# Reading a Nanobody Interface Against a SnoaL-like Domain Protein, Swap by Swap

The target is a SnoaL-like domain-containing protein from Actinomycetota, and the sequence used here may be only one domain of it.

Target sequence: MGSDDVETVRSIYEAFARGDVDAVFAAMVDDIEWDESPGMPYGGVYHGREEIVSKVFGPILTDVDGFTAEPDEILPLGEDRVFAQGRHGGRGARGPVDARFVHLWTVRDGKVTRYQQLADTQRFREAVGR

The binder is a nanobody, a single antibody domain that reaches its target mainly through three loops, CDR1, CDR2 and CDR3.

Starting nanobody sequence: QVQLVESGGGLVQAGGSLRLSCAASGITVSKNHNGWYRQAPGKERELVAGIFGKAGTTYYADSVKGRFTISRDNAKNTVYLQMNSLKPEDTAVYYCAASEPGSFSFRYWGQGTQVTVSS

Residues are numbered sequentially along each chain, not by an antibody numbering scheme.

The nanobody faces a site built from two helical stretches of the target, roughly Phe16 to Asp22 (with Gly19 in a loop) and Arg49 to Thr62, plus a nearby loop around Asp65 to Phe67. It mixes greasy side chains such as Phe16, Val21, Val53 and Leu61 with charged ones such as Asp22, Arg49 and Asp65, and some of its backbone is open to hydrogen bonds.

Structures and outcomes alike are a prediction model's view of the interface; nothing here was measured at the bench. Each trial was compared with the running best, which at first was the starting nanobody.

## Trial 1: S105R

This swap put a long, positively charged arginine in place of a small serine in CDR3. The predicted verdict on S105R was unchanged binding, and the running best stayed as it was.

In the starting nanobody, the Ser105 side chain hydrogen-bonded to the backbone of the target's Gly66. Arg105 gave that up, but it formed a salt bridge with the target's Asp65 and packed against Gly66. The likely reading is an even trade: a new attraction between opposite charges made up for the lost hydrogen bond.

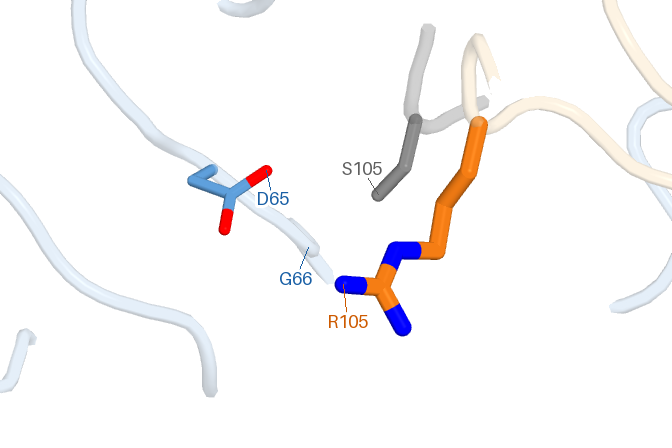
Close-up of S105R, with the old side chain in gray, the new one in orange and the target's Asp65 and Gly66 in blue. Throughout, dashed lines are the polar contacts of just the one model drawn; the text follows the consensus of the predictions, so the two can differ.

## Trial 2: K54R

Here one positively charged residue in CDR2 replaced another. Computed K54R versus the running best came out flat for binding, so the lysine was kept.

Lys54 used its own backbone, not its side chain, to hydrogen-bond to the target's Asp22, and Arg54 did the same. The result probably reflects how little changed: the charge was the same, and so was the contact.

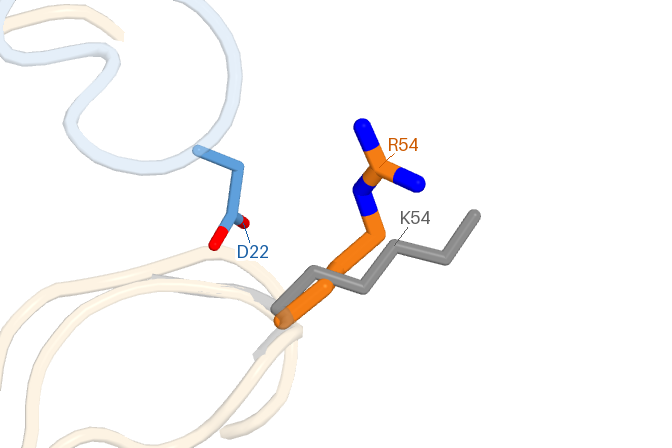
Close-up of K54R beside the target's Asp22.

## Trial 3: G53L

Next to Lys54 in CDR2 sits Gly53, which has no side chain beyond a hydrogen. This swap gave it a bulky, greasy leucine. Should G53L have been adopted, the model expected the target to be held more weakly, so the glycine stayed.

Gly53 had only grazed the target's Asp22, so there was little contact to lose. Leu53 could not be placed with confidence, and no dependable new contact appeared. A plausible reason is that a greasy side chain gains little beside a charged aspartate.

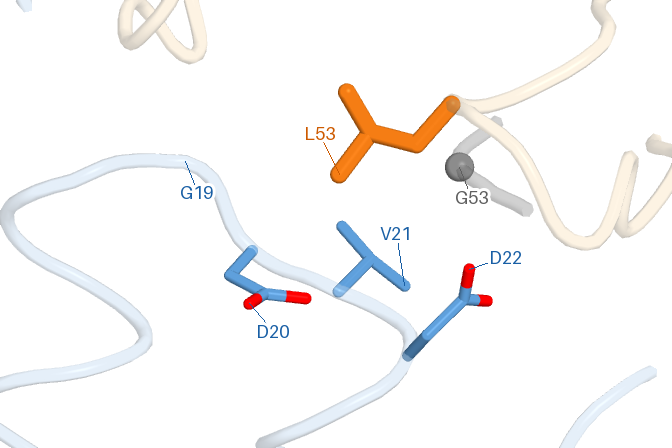
Close-up of G53L near the target's Gly19, Asp20, Val21 and Asp22.

## Trial 4: S99N and E100S

Two neighbors early in CDR3 changed together: Ser99 became the larger, polar asparagine, and the negatively charged Glu100 became a small, neutral serine. The model placed S99N with E100S far above the running best in predicted binding, and the pair was carried forward as the new running best.

Neither original residue had a steady contact with the target. Afterward Asn99 only brushed the target's Gly19, and Ser100 still touched nothing reliably. Elsewhere, the binder's Leu47 now packed on Thr62, and the backbone of its Phe52 hydrogen-bonded to Arg49. His33 exchanged its hydrogen bond to the Gly19 backbone for packing against that residue, while Phe104 stopped packing on it.

These modest shifts do not explain so large a gain. Since the swaps were never tried apart, neither can claim the credit.

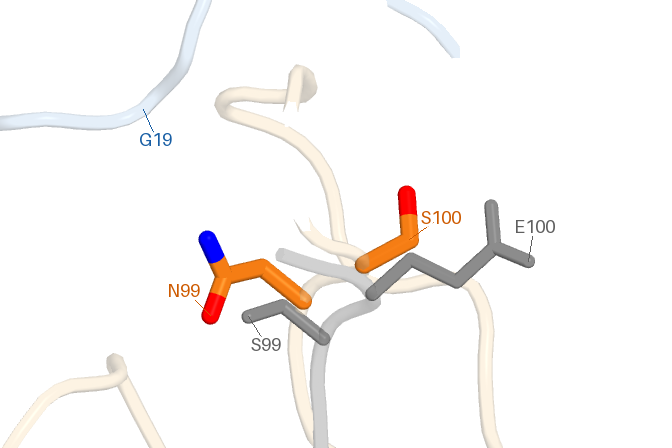
Close-up of S99N and E100S near the target's Gly19.

## Trial 5: N34M

This swap replaced a polar asparagine in CDR1 with a greasy methionine. Put simply, N34M was predicted to make this binder stick to the target just as before, and the running best kept its asparagine.

Neither Asn34 nor Met34 had a steady contact with the target. With no contact made or lost, a flat result is what one would expect.

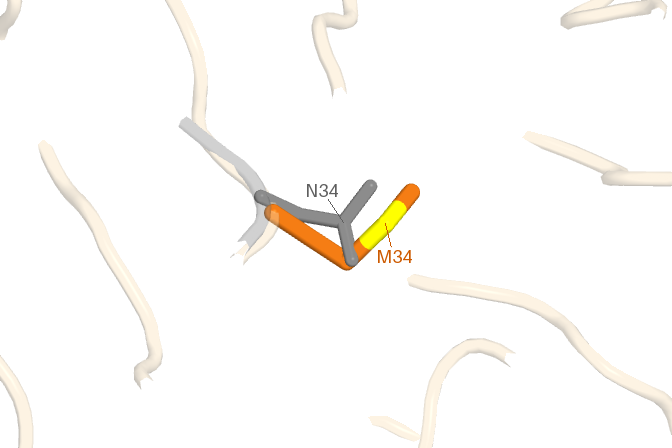
Close-up of N34M, with no target residue close enough to be drawn.

## Trial 6: Y59E and G102D

Both swaps introduced negative charge, one replacing an aromatic tyrosine in CDR2 and the other a glycine in CDR3. With Y59E and G102D in place, the binder was predicted to bind the target less readily, and neither was kept.

Tyr59 had packed across the target's Ser54, Gly58 and Pro59. Glu59 kept Ser54 and picked up Val53, but lost the other two. Gly102 had shared a backbone-to-backbone hydrogen bond with Arg18, whereas Asp102 merely skimmed Ala17 and Arg18. The hydrogen bond from the binder's Tyr37 to the Leu61 backbone also disappeared, as did Leu47's packing on Thr62.

Losing the broad aromatic ring at position 59 may have contributed, but the two swaps cannot be separated.

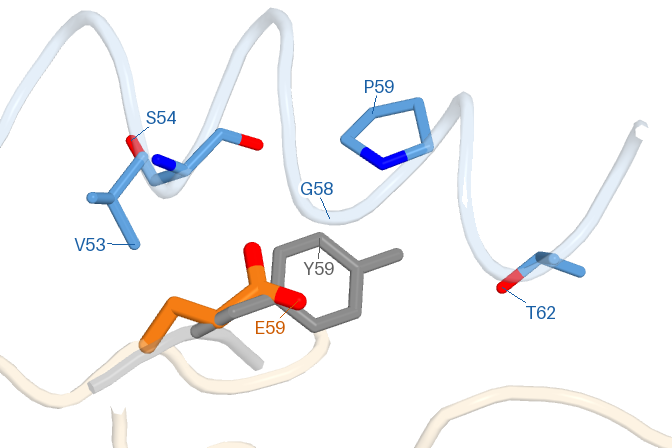
Close-up of Y59E near the target's Val53, Ser54, Gly58, Pro59 and Thr62.

## Trial 7: F104V

Phe104 lies near the tip of CDR3, and this swap cut its aromatic ring down to a small, greasy valine. The predicted verdict on F104V was reduced binding, by a large margin, so the phenylalanine stayed.

In the running best, Phe104 packed against five of the target's residues: Phe16, Val21, Phe57, Leu61 and Phe67. Val104 held on to Phe16 alone. His33 regained its hydrogen bond to the Gly19 backbone, which evidently was not enough to compensate. Valine is greasy too, so the likely shortfall was size: it was too small to fill the space the ring had occupied.

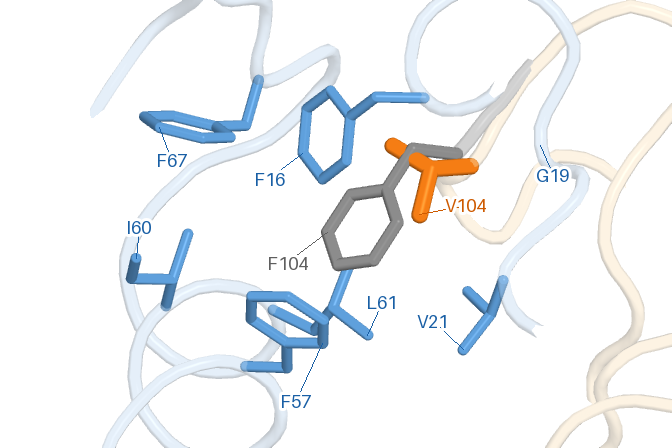
Close-up of F104V among the target's Phe16, Gly19, Val21, Phe57, Ile60, Leu61 and Phe67.

## Trial 8: S105K

Position 105 came up again, this time with lysine, which is long and positively charged like the arginine tried earlier. Computed S105K versus the running best was strongly negative for binding, and the serine remained.

By now the Ser105 side chain was hydrogen-bonding to the backbone of both Gly66 and Phe67. Lys105 kept only some packing on Gly66 and, unlike Arg105, formed no salt bridge with Asp65. Phe104 also lost its packing on Phe57, and the hydrogen bonds from Tyr37 to Leu61 and from Gly102 to Arg18 were gone. It seems the lysine gave up serine's hydrogen bonds without gaining a charge pairing in return.

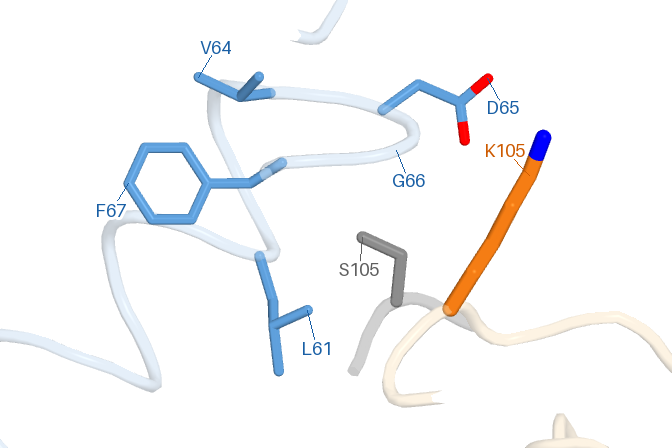
Close-up of S105K near the target's Leu61, Val64, Asp65, Gly66 and Phe67.

## Trial 9: F52D

In CDR2, this swap exchanged the greasy, aromatic Phe52 for a small, negatively charged aspartate. Should F52D have been adopted, the target was expected to be held much more weakly, so it was not carried forward.

Phe52 had packed on the target's Val53 and Leu61 while its backbone hydrogen-bonded to Arg49. Asp52 had no reliable placement, and all of those contacts were lost. The probable reason is that a charged side chain is a poor partner for greasy valine and leucine.

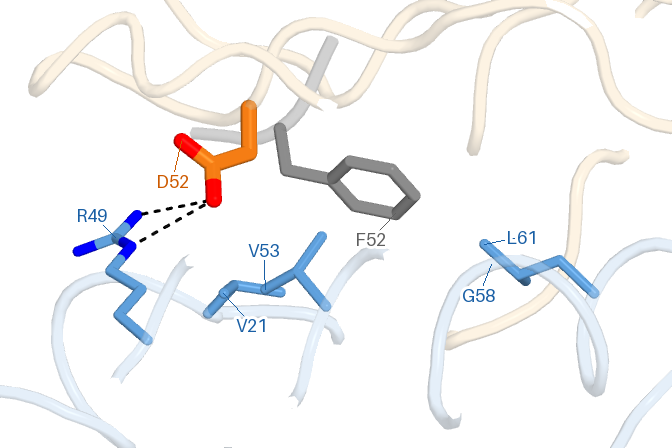
Close-up of F52D near the target's Val21, Arg49, Val53, Gly58 and Leu61.

## Trial 10: F52Y and F104L

This pair added a hydroxyl group to the ring at position 52 and replaced the ring at 104 with leucine, which is greasy but not aromatic. The model placed F52Y with F104L far below the running best in predicted binding, and both were dropped.

Tyr52 kept every contact Phe52 had made. Leu104 kept Phe16 and touched Gly19, but lost Val21, Phe57, Leu61 and Phe67. Ser105 also stopped packing on Gly66. The contacts point toward the missing ring at 104, in line with F104V, although this trial alone cannot prove it.

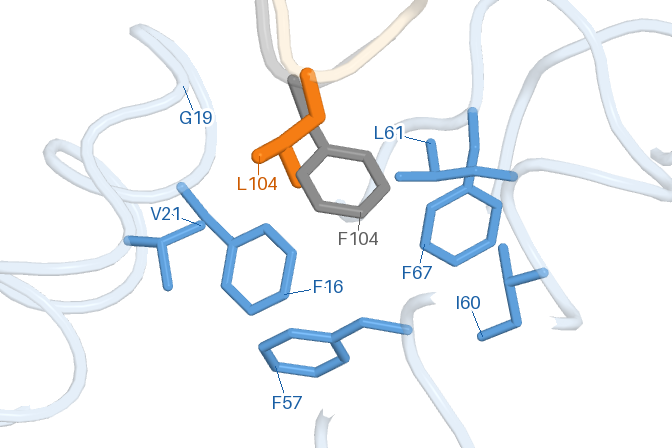
Close-up of F104L among the target's Phe16, Gly19, Val21, Phe57, Ile60, Leu61 and Phe67.

## Trial 11: Y59F and F104Y

These two swaps moved a hydroxyl group the opposite way at each site: Tyr59 lost one and Phe104 gained one. Put simply, Y59F with F104Y was predicted to make this binder stick to the target less tightly, and the running best was unchanged.

The contacts offer no explanation. Phe59 packed on the same three target residues as Tyr59. Tyr104 kept all five of Phe104's partners and even added a side-chain hydrogen bond to the Phe57 backbone. One possibility is that a polar hydroxyl sits uneasily in such greasy surroundings, but the fault could equally lie at position 59.

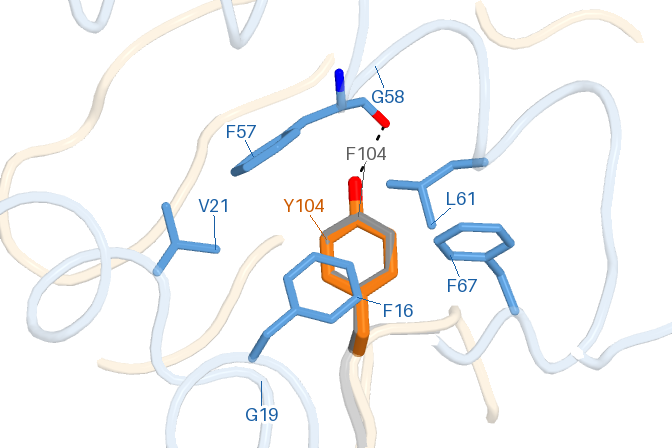
Close-up of F104Y among the target's Phe16, Gly19, Val21, Phe57, Gly58, Leu61 and Phe67.

## Trial 12: A55E and S100R

Here a small alanine in CDR2 became a negatively charged glutamate, and Ser100 in CDR3 became a positively charged arginine. With A55E and S100R in place, the binder was predicted to bind the target less readily, so both were set aside.

Glu55 kept the backbone hydrogen bond to Asp22 and gained a salt bridge with Arg49. It also brought its negative charge close to that of Asp22, and Phe52's backbone hydrogen bond to Arg49 was lost. Arg100 made no steady contact. Repulsion from Asp22 may have outweighed the new salt bridge, but a share of the loss could belong to Arg100.

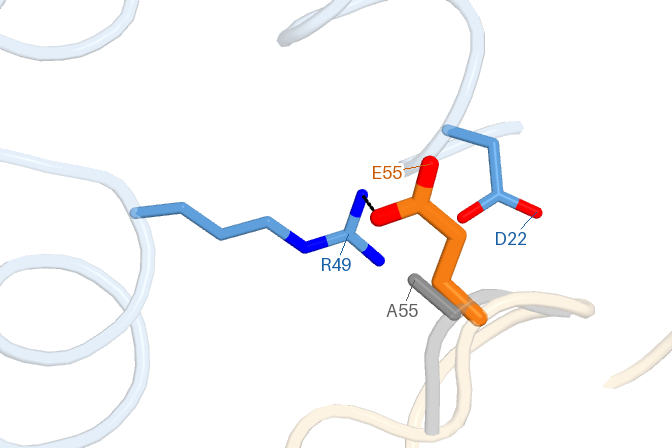
Close-up of A55E near the target's Asp22 and Arg49.

## Trial 13: G53K and F106V

Gly53 was tested again, now with a long, positively charged lysine, while Phe106 in CDR3 shrank to valine. The predicted verdict on G53K with F106V was reduced binding, by a large margin, and neither went forward.

Lys53 had no dependable position, even with the oppositely charged Asp22 nearby. Phe106 had packed on the target's Leu61, and Val106 lost that contact. The smaller side chain probably could not reach as far, though the two swaps' shares of the loss remain unknown.

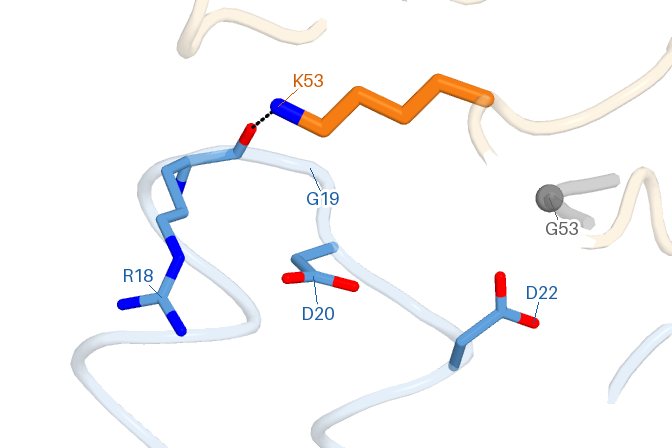
Close-up of G53K near the target's Arg18, Gly19, Asp20 and Asp22.

## Trial 14: F104L and S105G

Two adjacent CDR3 residues were trimmed together: phenylalanine to leucine, and serine to glycine. Computed F104L with S105G versus the running best was strongly negative for binding, and both originals stayed.

Leu104 packed only on Phe16. Gly105, with no side chain to offer, lost the hydrogen bonds to Gly66 and Phe67 and just grazed Leu61. Both losses plausibly hurt, but nothing here shows which mattered more.

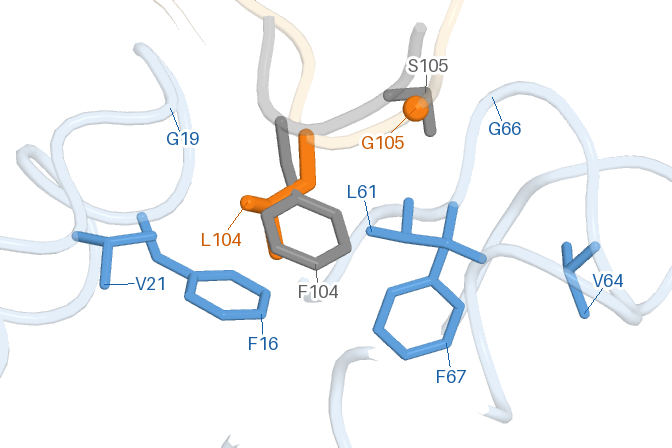
Close-up of F104L and S105G near the target's Phe16, Gly19, Val21, Leu61, Val64, Gly66 and Phe67.

## Trial 15: F104N

This swap put a polar asparagine where the aromatic ring of Phe104 had been. Should F104N have been adopted, the target was expected to be held much more weakly, so the phenylalanine was retained.

Asn104 did find a hydrogen bond to the Phe16 backbone and some packing on Leu61, but the rest of the greasy contact vanished. Tyr37's bond to Leu61 and Phe52's bond to Arg49 went too. A small polar group was probably a poor substitute for a ring among so many greasy neighbors.

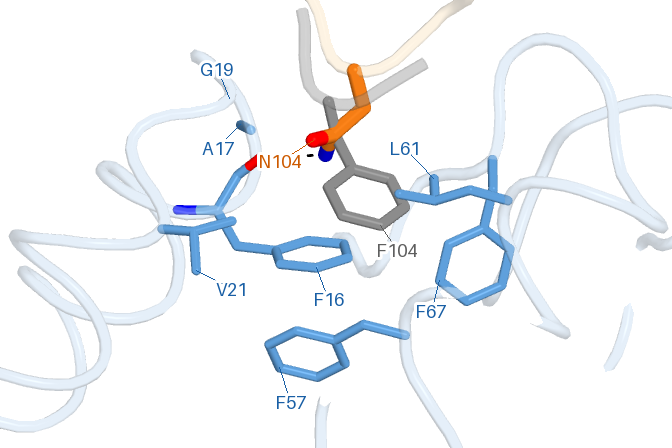
Close-up of F104N among the target's Phe16, Ala17, Gly19, Val21, Phe57, Leu61 and Phe67.

## Trial 16: H33N

In CDR1, this swap replaced the ring of His33 with the smaller, polar side chain of asparagine. The model placed H33N above the running best in predicted binding, a plain gain, and it was carried forward as the new running best.

His33 had been packing on the target's Gly19. Asn33 instead hydrogen-bonded to the Gly19 backbone through its side chain. The backbone pairing between Gly102 and Arg18 was lost, yet the prediction still improved. A compact polar side chain may simply suit this stretch of exposed backbone.

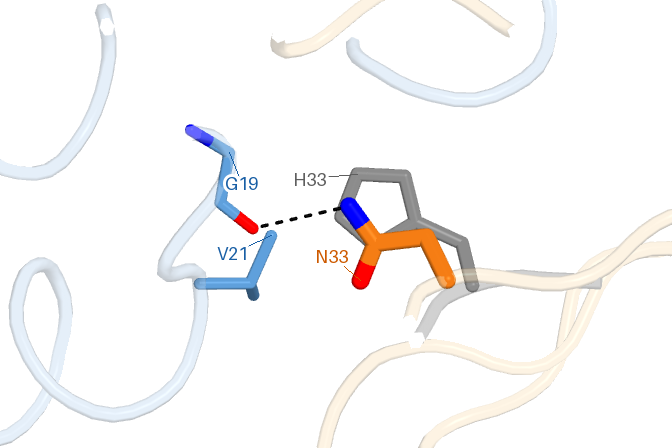
Close-up of H33N near the target's Gly19 and Val21.

## The overall best

The best design overall was the one reached with H33N, which also carries S99N and E100S. It was predicted to bind far better than the starting nanobody, and its modelled interface was a confident one.

Final nanobody sequence: QVQLVESGGGLVQAGGSLRLSCAASGITVSKNNNGWYRQAPGKERELVAGIFGKAGTTYYADSVKGRFTISRDNAKNTVYLQMNSLKPEDTAVYYCAANSPGSFSFRYWGQGTQVTVSS

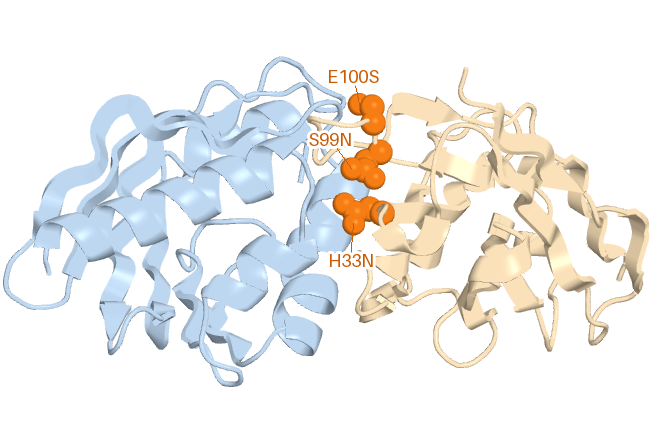
The whole final complex, with the target in pale blue, the binder in pale orange and the side chains that differ from the start as orange spheres.

## What this target wants from a binder

The predictions favor a large, purely greasy aromatic at position 104, set among the target's Phe16, Phe57, Leu61 and Phe67. Valine and asparagine each failed badly there on their own, and leucine did so in two pairings. Tyrosine kept the contacts but came with a weaker prediction, in company with another swap.

Phe52 supports the same greasy patch through Val21, Val53 and Leu61. A negative charge there is best avoided; tyrosine kept the contacts but was never tested alone. Phe106 on Leu61 and Tyr59 over Ser54, Gly58 and Pro59 also look worth keeping, though that evidence comes only from paired swaps.

At the edges, small polar side chains that reach the target's backbone are favored: asparagine at 33 for Gly19, and serine at 105 for Gly66 and Phe67. Arginine was tolerated at 105 in the starting nanobody, where it paired with Asp65, but lysine was not tolerated later.

Near Asp22, the predictions favor leaving Gly53 bare and are wary of a negative charge at 55. Position 54 accepted either lysine or arginine, since its backbone makes the contact. Asn99 and Ser100 deserve to be kept as a pair, even though their contacts do not reveal why they helped.